The target is a bacterial cupin.

Target sequence: MEQPTIKHISTQKPEALAALIEPKPNQVVSMALSNSDHIYMTLFSFADGEMVSEEEYTGTTMYYLLEGETKITRQGREHRLKAGDVLAVPAQELHAVGGLAAFKMLQITITE

Starting minibinder sequence: MSALEEVILFFKERHSINIRLEIDDGEPAAIYIDASDADDGLIEEIKDAIRRVHPNAKDIKNPPFKSYKIALALR

Computed backbone of the complex, before any changes:
């Protein structure tokens, strides 16, 4: 079918990715950027102190931090990230994201 | 503050919950709630409160399951 595989991103003009999502107090806000069974792209905005508890995904997941600072906790170890940093988490590995200051990030999960 | 945001704040002030709001075309499309310590009664109370604001909210089949006790489509 001819549905676009990338959602909400302009084909007409460049724009800052972080500007596509507005923060909301006391919550995590997300926006799906893909229509695919194999590639899941999600834009996130975390309010101060917000987190996503331990998750695992069937595909390898990359986190790219756009604004702010956060941590990703896996196997009992914290990894701190600032704007511009990336971190990959292998498929089926439990990890948690956030719990520090507010931040925005891009998540990409690729499955077979 | 929207009516949905008032519901969110009410429960966050009283319980340890984490809330993820999915936006599509500038509007709420789904809500996911991690309430790991919540019993079934609290889960239903939260769902009922959300449905008062979004009467068409529906449980999502096969949700992104691990951390979210509540997953509701809002559109």
């Amino acid at each position: 079918m001819e549905q676009p595989t990338i959602k909400h991103i302009s084909t007409q003009k460049p724009e800052a990715l972080a500007a596509l999502i507005e923060p909301k107090p006391n919550q995590v806000v997300s926006m799906a950027l893909s229509n695919s069974d194999h590639i899941y792209m999600t834009l996130f905005s975390f309010a101060d102190g917000e987190m996503v508890s331990e998750e695992e995904y069937t595909g390898t997941t990359m986190y790219y931090l756009l604004e702010g600072e956060t941590k990703i906790t896996r196997q009992g170890r914290e990894h701190r990230l600032k704007a511009g940093d990336v971190l990959a988490v292998p498929a089926q590995e439990l990890h948690a994201v956030g719990g520090l200051a507010a931040f925005k990030m891009l998540q990409i999960t690729i499955t077979e | 503050m929207s009516a949905l945001e008032e519901v969110i704040l009410f429960f966050k002030e009283r319980h340890s919950i984490n809330i993820r709001l999915e936006i599509d075309d500038g509007e709420p499309a789904a809500i996911y709630i991690d309430a790991s310590d919540a019993d079934d009664g609290l889960i239903e109370e939260i769902k009922d409160a959300i449905r008062r604001v979004h009467p068409n909210a529906k449980d999502i089949k096969n949700p992104p399951f691990k951390s979210y006790k509540i997953a509701l489509a809002l559109r």

All structures and outcomes here are computed predictions, and none has been tested by experiment.

Q: What happens when the starting binder takes the loop change F65Y?

A: Predicted affinity is much higher. F65 has no stable contact with the target, whereas the tyrosine brushes the target's E55 and Y57. Its hydroxyl may suit that polar patch, though such light contact hardly explains so large a gain. Y65 is carried forward.

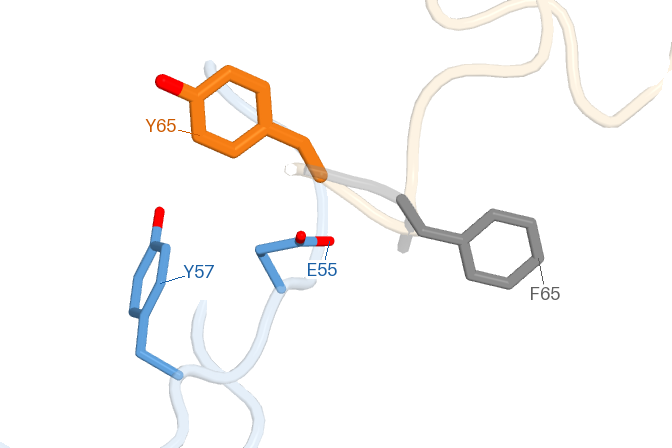
F65Y beside the target's E55 and Y57, with the old side chain in gray, the new one in orange and target residues in blue. In every panel, a dashed line is a polar contact in that particular model; some don't hold up in repeat predictions, and the text doesn't count them.

Q: What comes of pairing I8V in helix 1 with D34V in strand 2?

A: Computed binding goes down sharply, and neither change is kept. The binder's I8 grazes the target's N26 and Q27, and its D34 hydrogen-bonds to the target's S53. Neither valine holds a contact, probably because one is too short and the other lacks a polar group. Their effects cannot be separated.

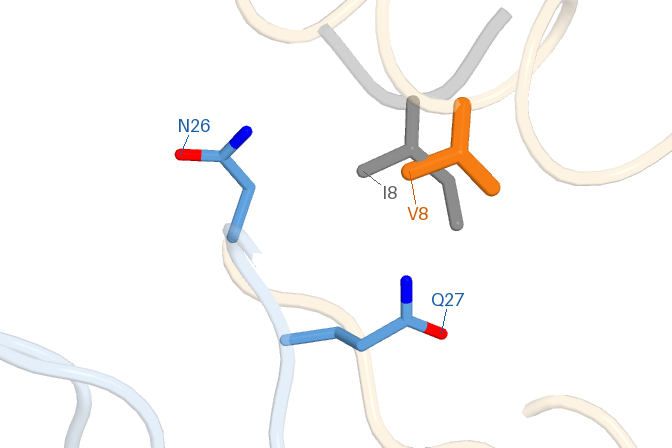
I8V near the target's N26 and Q27.

Q: How does R20I, in strand 1, fare?

A: It makes a far better predicted binder and joins Y65 in the best design so far. The arginine hydrogen-bonds to the target's S30 and lies against F44, while isoleucine settles against the target's V28 and V52. These valines seem to prefer a compact hydrophobic neighbour to a long, charged one. The binder's L21, D34 and Y65 also gain packing contacts.

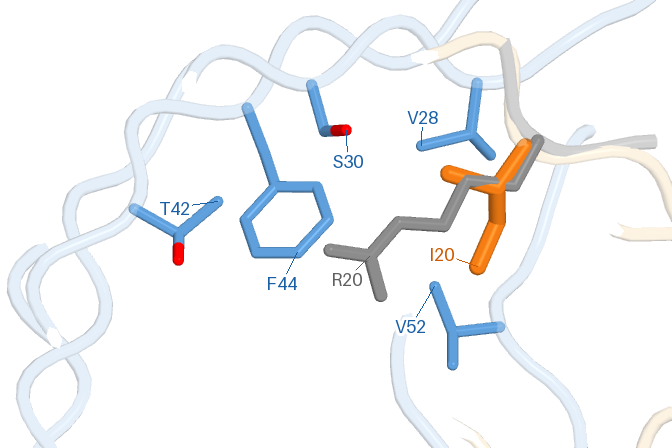
R20I among the target's V28, S30, T42, F44 and V52.

Q: What if I19Y in strand 1 comes with Y68T in the loop?

A: The result is far inferior by the score, so both are dropped. Y19 keeps the isoleucine's contacts and adds a hydrogen bond to the target's Q27. T68, however, gives up the tyrosine's hydrogen bonding and packing with the target's S53 and only skims E55. That loss is a plausible cause, but this step does not isolate it.

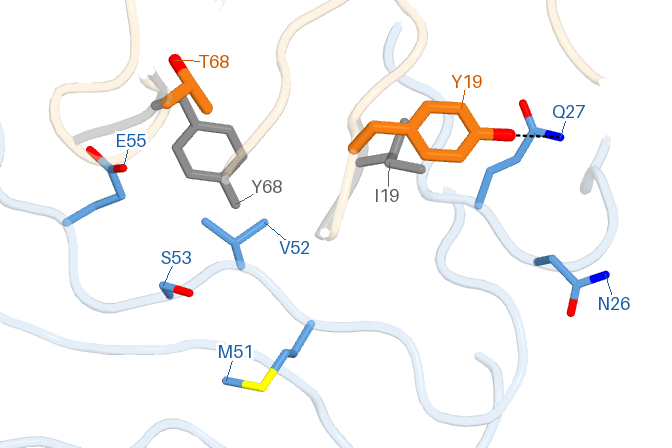
I19Y and Y68T with the target's N26, Q27, S53 and E55.

Q: What does E22N do in strand 1?

A: Predicted affinity is about the same, and E22 stays. The glutamate lightly touches the target's S30, while asparagine hydrogen-bonds to its side chain and backbone. The new bonds may merely replace bonds to water.

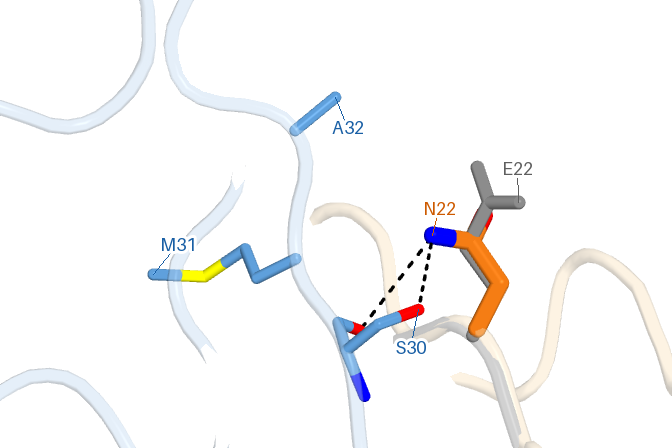
E22N alongside the target's S30, M31 and A32.

Q: How do the loop changes S67N and Y68E work together?

A: They give a poorer predicted binder and are set aside. N67 retains the serine's backbone-mediated bonds with the target's E54 and E55. E68 loses the tyrosine's hold on the target's S53 and brings a negative charge close to E55, so repulsion may add to the cost of the lost contacts.

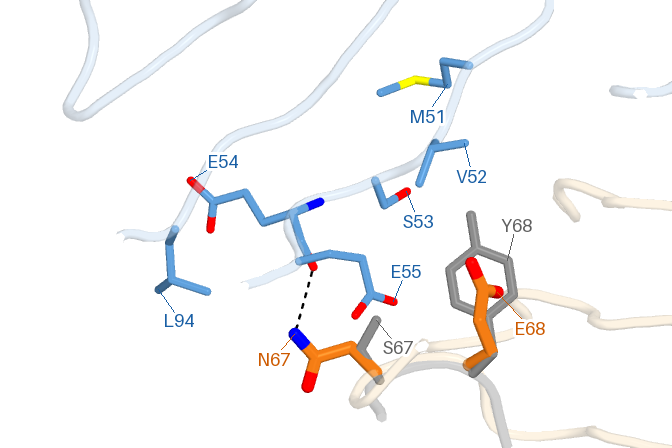
S67N and Y68E by the target's S53, E54 and E55.

Q: What follows from K12N in helix 1?

A: Computed binding goes down, so K12 remains. The lysine rests against the target's N26 and forms a salt bridge with E50. The shorter, neutral asparagine hydrogen-bonds to the backbone of N26, which apparently does not make up for the lost charge pair and packing.

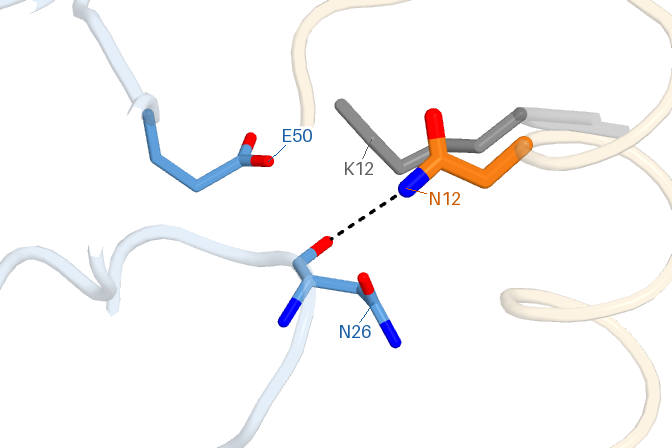
K12N with the target's N26 and E50.

Q: And E5I, in the same helix?

A: Predicted affinity is lower, and the change is dropped. The binder's E5 forms a salt bridge with the target's K24, whereas isoleucine only grazes the target's Q27. Leaving that lysine without its acidic partner is the likely cost.

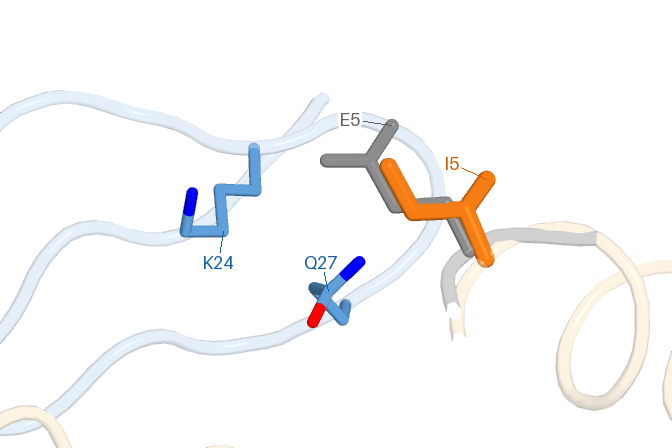
E5I near the target's K24 and Q27.

Q: What is the effect of I19L in strand 1?

A: The design is inferior by the score and is not kept. Leucine still leans on the target's Q27, but the backbone hydrogen bond to the target's V28 disappears, as does the packing of the binder's L21 against Q27. Isoleucine branches at its beta carbon, a shape that favors strands and may keep this one aligned.

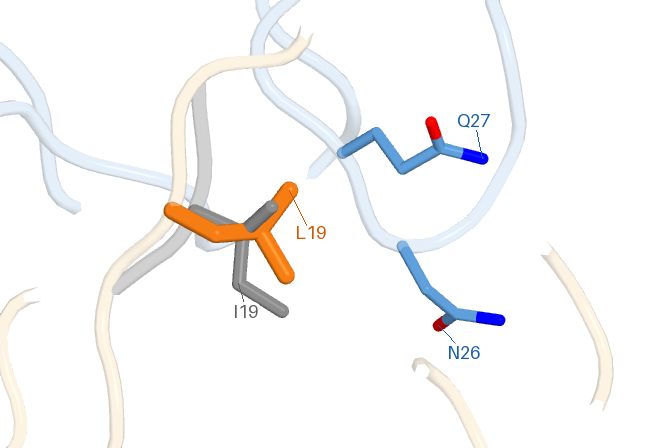
I19L beside the target's N26 and Q27.

Q: What about I20V in strand 1 with N62D in the loop?

A: Computed binding holds level, and the best design so far stands. V20 keeps the contact with the target's V28 but not V52, which the binder's Y65 now meets. The binder's position 62 has no lasting contact either way. A smaller hydrophobic residue seems adequate at position 20.

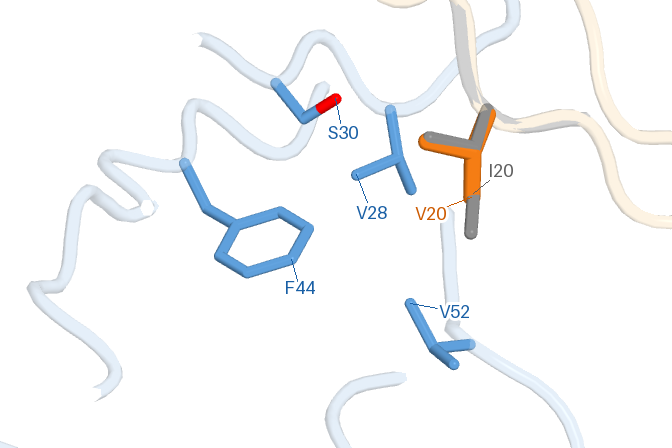
I20V among the target's V28, S30, F44 and V52.

Q: How does strand 1 respond to L21Q?

A: Predicted affinity hardly moves, and L21 stays. Glutamine preserves the backbone hydrogen bonds with the target's V28 and S30 and the contact with K24, and trades packing against Q27 for a hydrogen bond. The backbone pairing may matter more here than side-chain polarity.

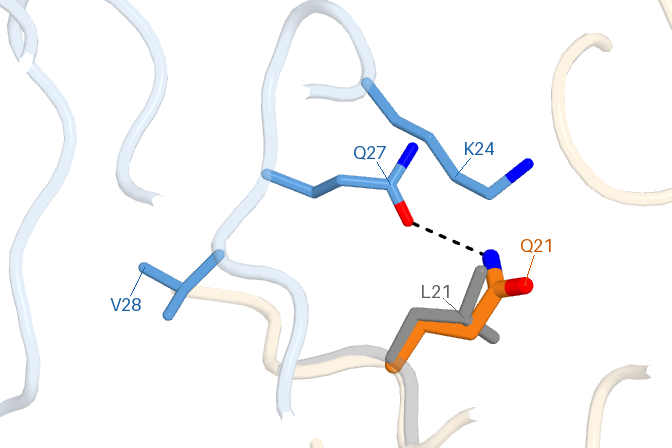
L21Q with the target's K24, Q27 and V28.

Q: What happens with Y68L in the loop?

A: This is a much poorer predicted binder, so Y68 is retained. Leucine loses the hydrogen bonds and packing with the target's S53 and just brushes E55. The binder's N18 also loses its hydrogen bond to S53, and D34 its packing there. As a lone change, it suggests that the tyrosine supports a whole network around that serine.

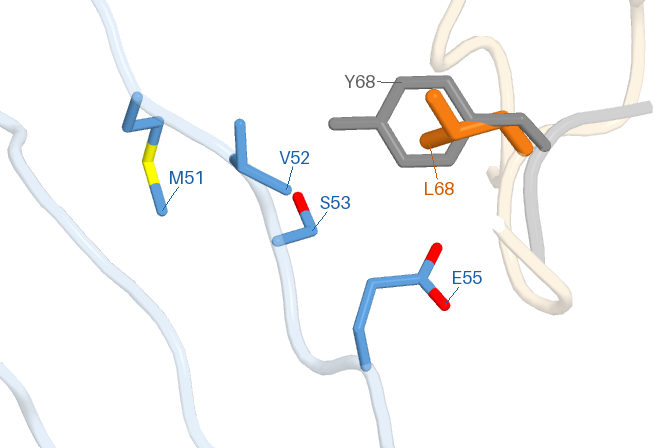
Y68L near the target's M51, V52, S53 and E55.

Q: Where do I8R in helix 1 and I23V in strand 1 lead?

A: Computed binding falls steeply, and both are discarded. R8 adds a hydrogen bond to the backbone of the target's N26 and contact with Q27. V23 keeps the isoleucine's contacts with the target's V29 and S30 and adds M31. However, the binder's E5 loses its salt bridge, and its K12 and I19 lose packing. The bulky arginine may disturb these neighbours, though it is not tested alone.

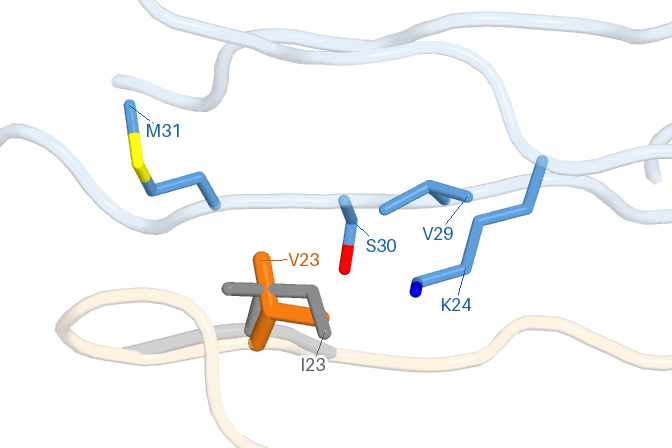
I23V by the target's K24, V29, S30 and M31.

Q: What results from E5D in helix 1 with I19V in strand 1?

A: Predicted affinity is higher, and both enter the best design so far. D5 maintains the salt bridge with the target's K24 and adds a hydrogen bond to Q27. V19, beta-branched like isoleucine, still sits against the target's Q27 and pairs with the backbone of V28. The added bond may help, but neither change can be credited alone.

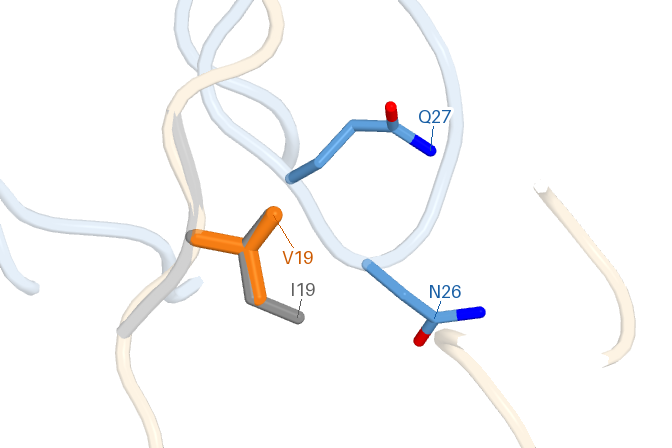
I19V beside the target's N26 and Q27.

Q: How does D5F fare in helix 1?

A: By the score it is inferior, and D5 stays. Phenylalanine lies against the target's P25 and N26 but gives up the salt bridge to K24 and the hydrogen bond to Q27. As with isoleucine, a hydrophobic side chain seems a poor substitute for an acid here.

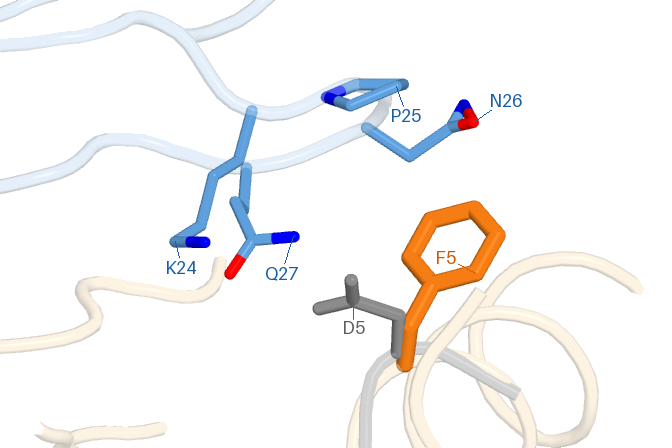
D5F with the target's K24, P25, N26 and Q27.

Q: What if I23L in strand 1 accompanies S67Y in the loop?

A: Computed binding is essentially unchanged, and neither is adopted. L23 keeps the contacts with the target's V29 and S30 but loses M31. Y67 retains the backbone bond to the target's E55, exchanging the serine's other bonds for one to E56 and packing against E55, E56 and L94. Gains and losses may cancel.

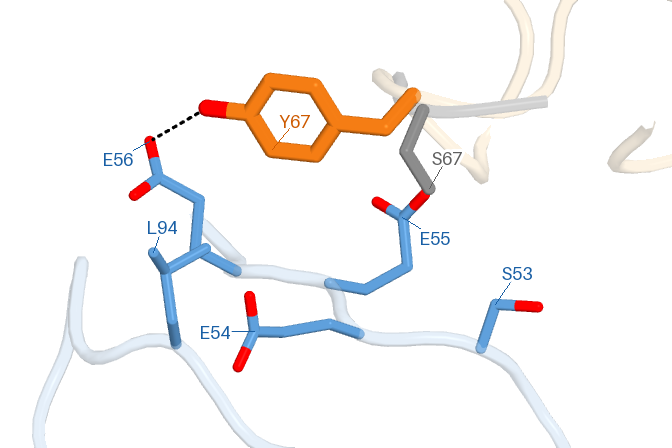
S67Y among the target's E54, E55, E56 and L94.

Q: What does E22T bring to strand 1?

A: The design is comparable by the score, so E22 remains. Threonine turns a glancing contact with the target's S30 into a hydrogen bond. As with asparagine, bonding to this serine appears to offer little net benefit.

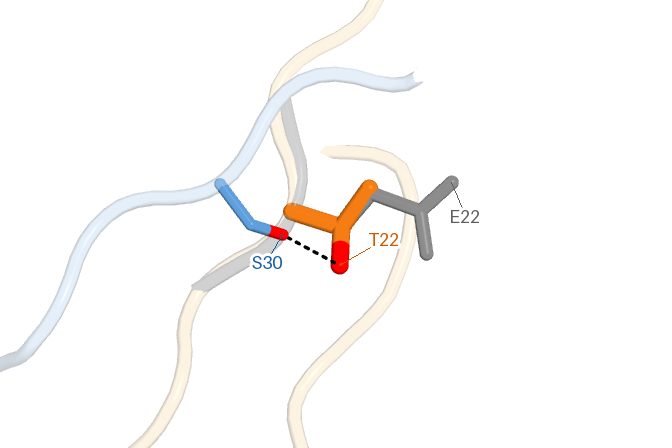
E22T next to the target's S30.

Q: How does K12L in helix 1 combine with K66D in the loop?

A: Predicted affinity is lower, and the pair is dropped. L12 still contacts the target's N26 but cannot form the salt bridge with E50, echoing K12N. D66 keeps the backbone bond to the target's E55, though an acid near this acidic loop could also contribute to the decline.

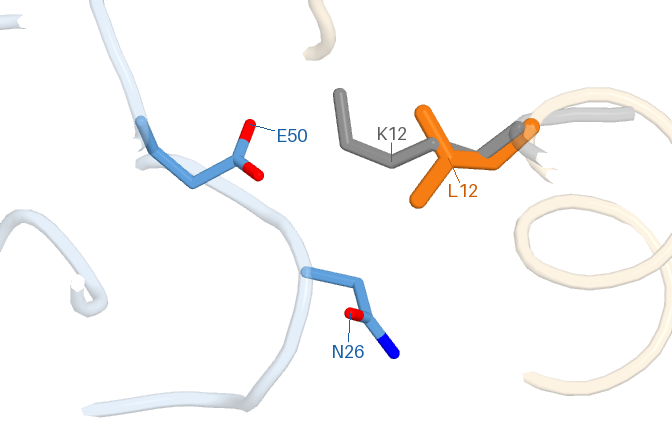
K12L with the target's N26 and E50.

Q: What is the effect of S67T in the loop?

A: Computed binding stays about level, and S67 is kept. Threonine reproduces the serine's hydrogen bonds with the target's E54 and E55, presumably helped by the shared hydroxyl. Its extra packing against E55 brings no clear gain.

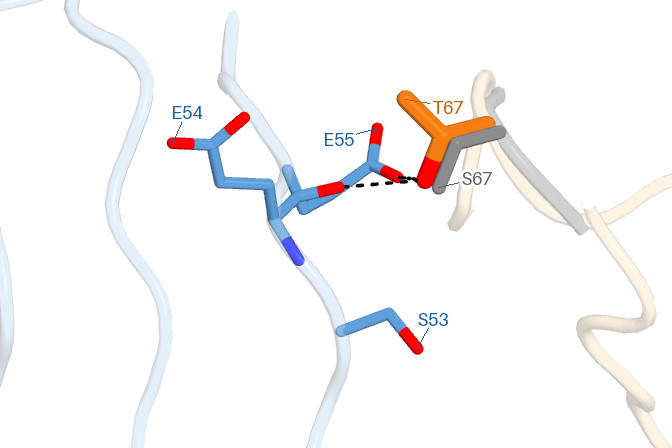
S67T by the target's S53, E54 and E55.

Q: Which design is best overall?

A: The one carrying E5D, I19V, R20I and F65Y. It is a far better predicted binder than the start, and its interface is modelled with confidence.

Its sequence: MSALDEVILFFKERHSINVILEIDDGEPAAIYIDASDADDGLIEEIKDAIRRVHPNAKDIKNPPYKSYKIALALR

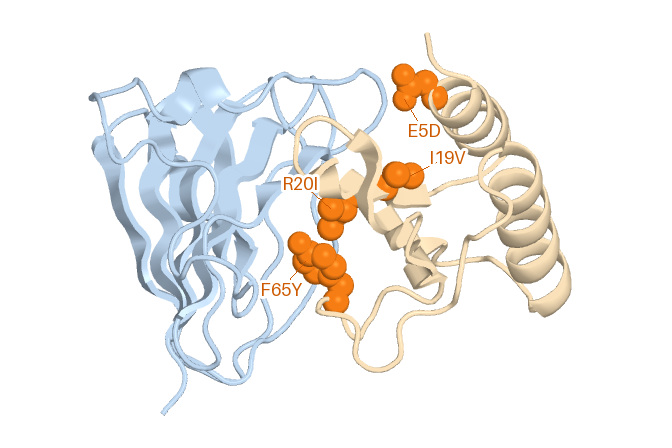
The final complex, with the target in pale blue, the binder in pale orange and side chains that differ from the start as orange spheres.

Q: What does this target want from a binder?

A: The predictions favor a binder strand whose positions 19, 21 and 23 pair with the backbone of the target's V28 and S30. Binder position 19 does best with a beta-branched residue, and position 20 with a compact hydrophobic one facing the target's V28 and V52. In helix 1, they favor an acid at 5 for the target's K24, isoleucine at 8 against its N26, and lysine at 12 for its E50. In the binder's loop, they favor tyrosine at 65, against the target's E55 and Y57, and at 68, which joins the binder's N18 and D34 around the target's S53.

Binder positions 21, 22 and 67 tolerate some variety, but extra hydrogen bonds alone do not ensure higher predicted affinity. The predictions argue against removing the helix's salt bridges, placing leucine at 19 or arginine at 20, and replacing the binder's Y68.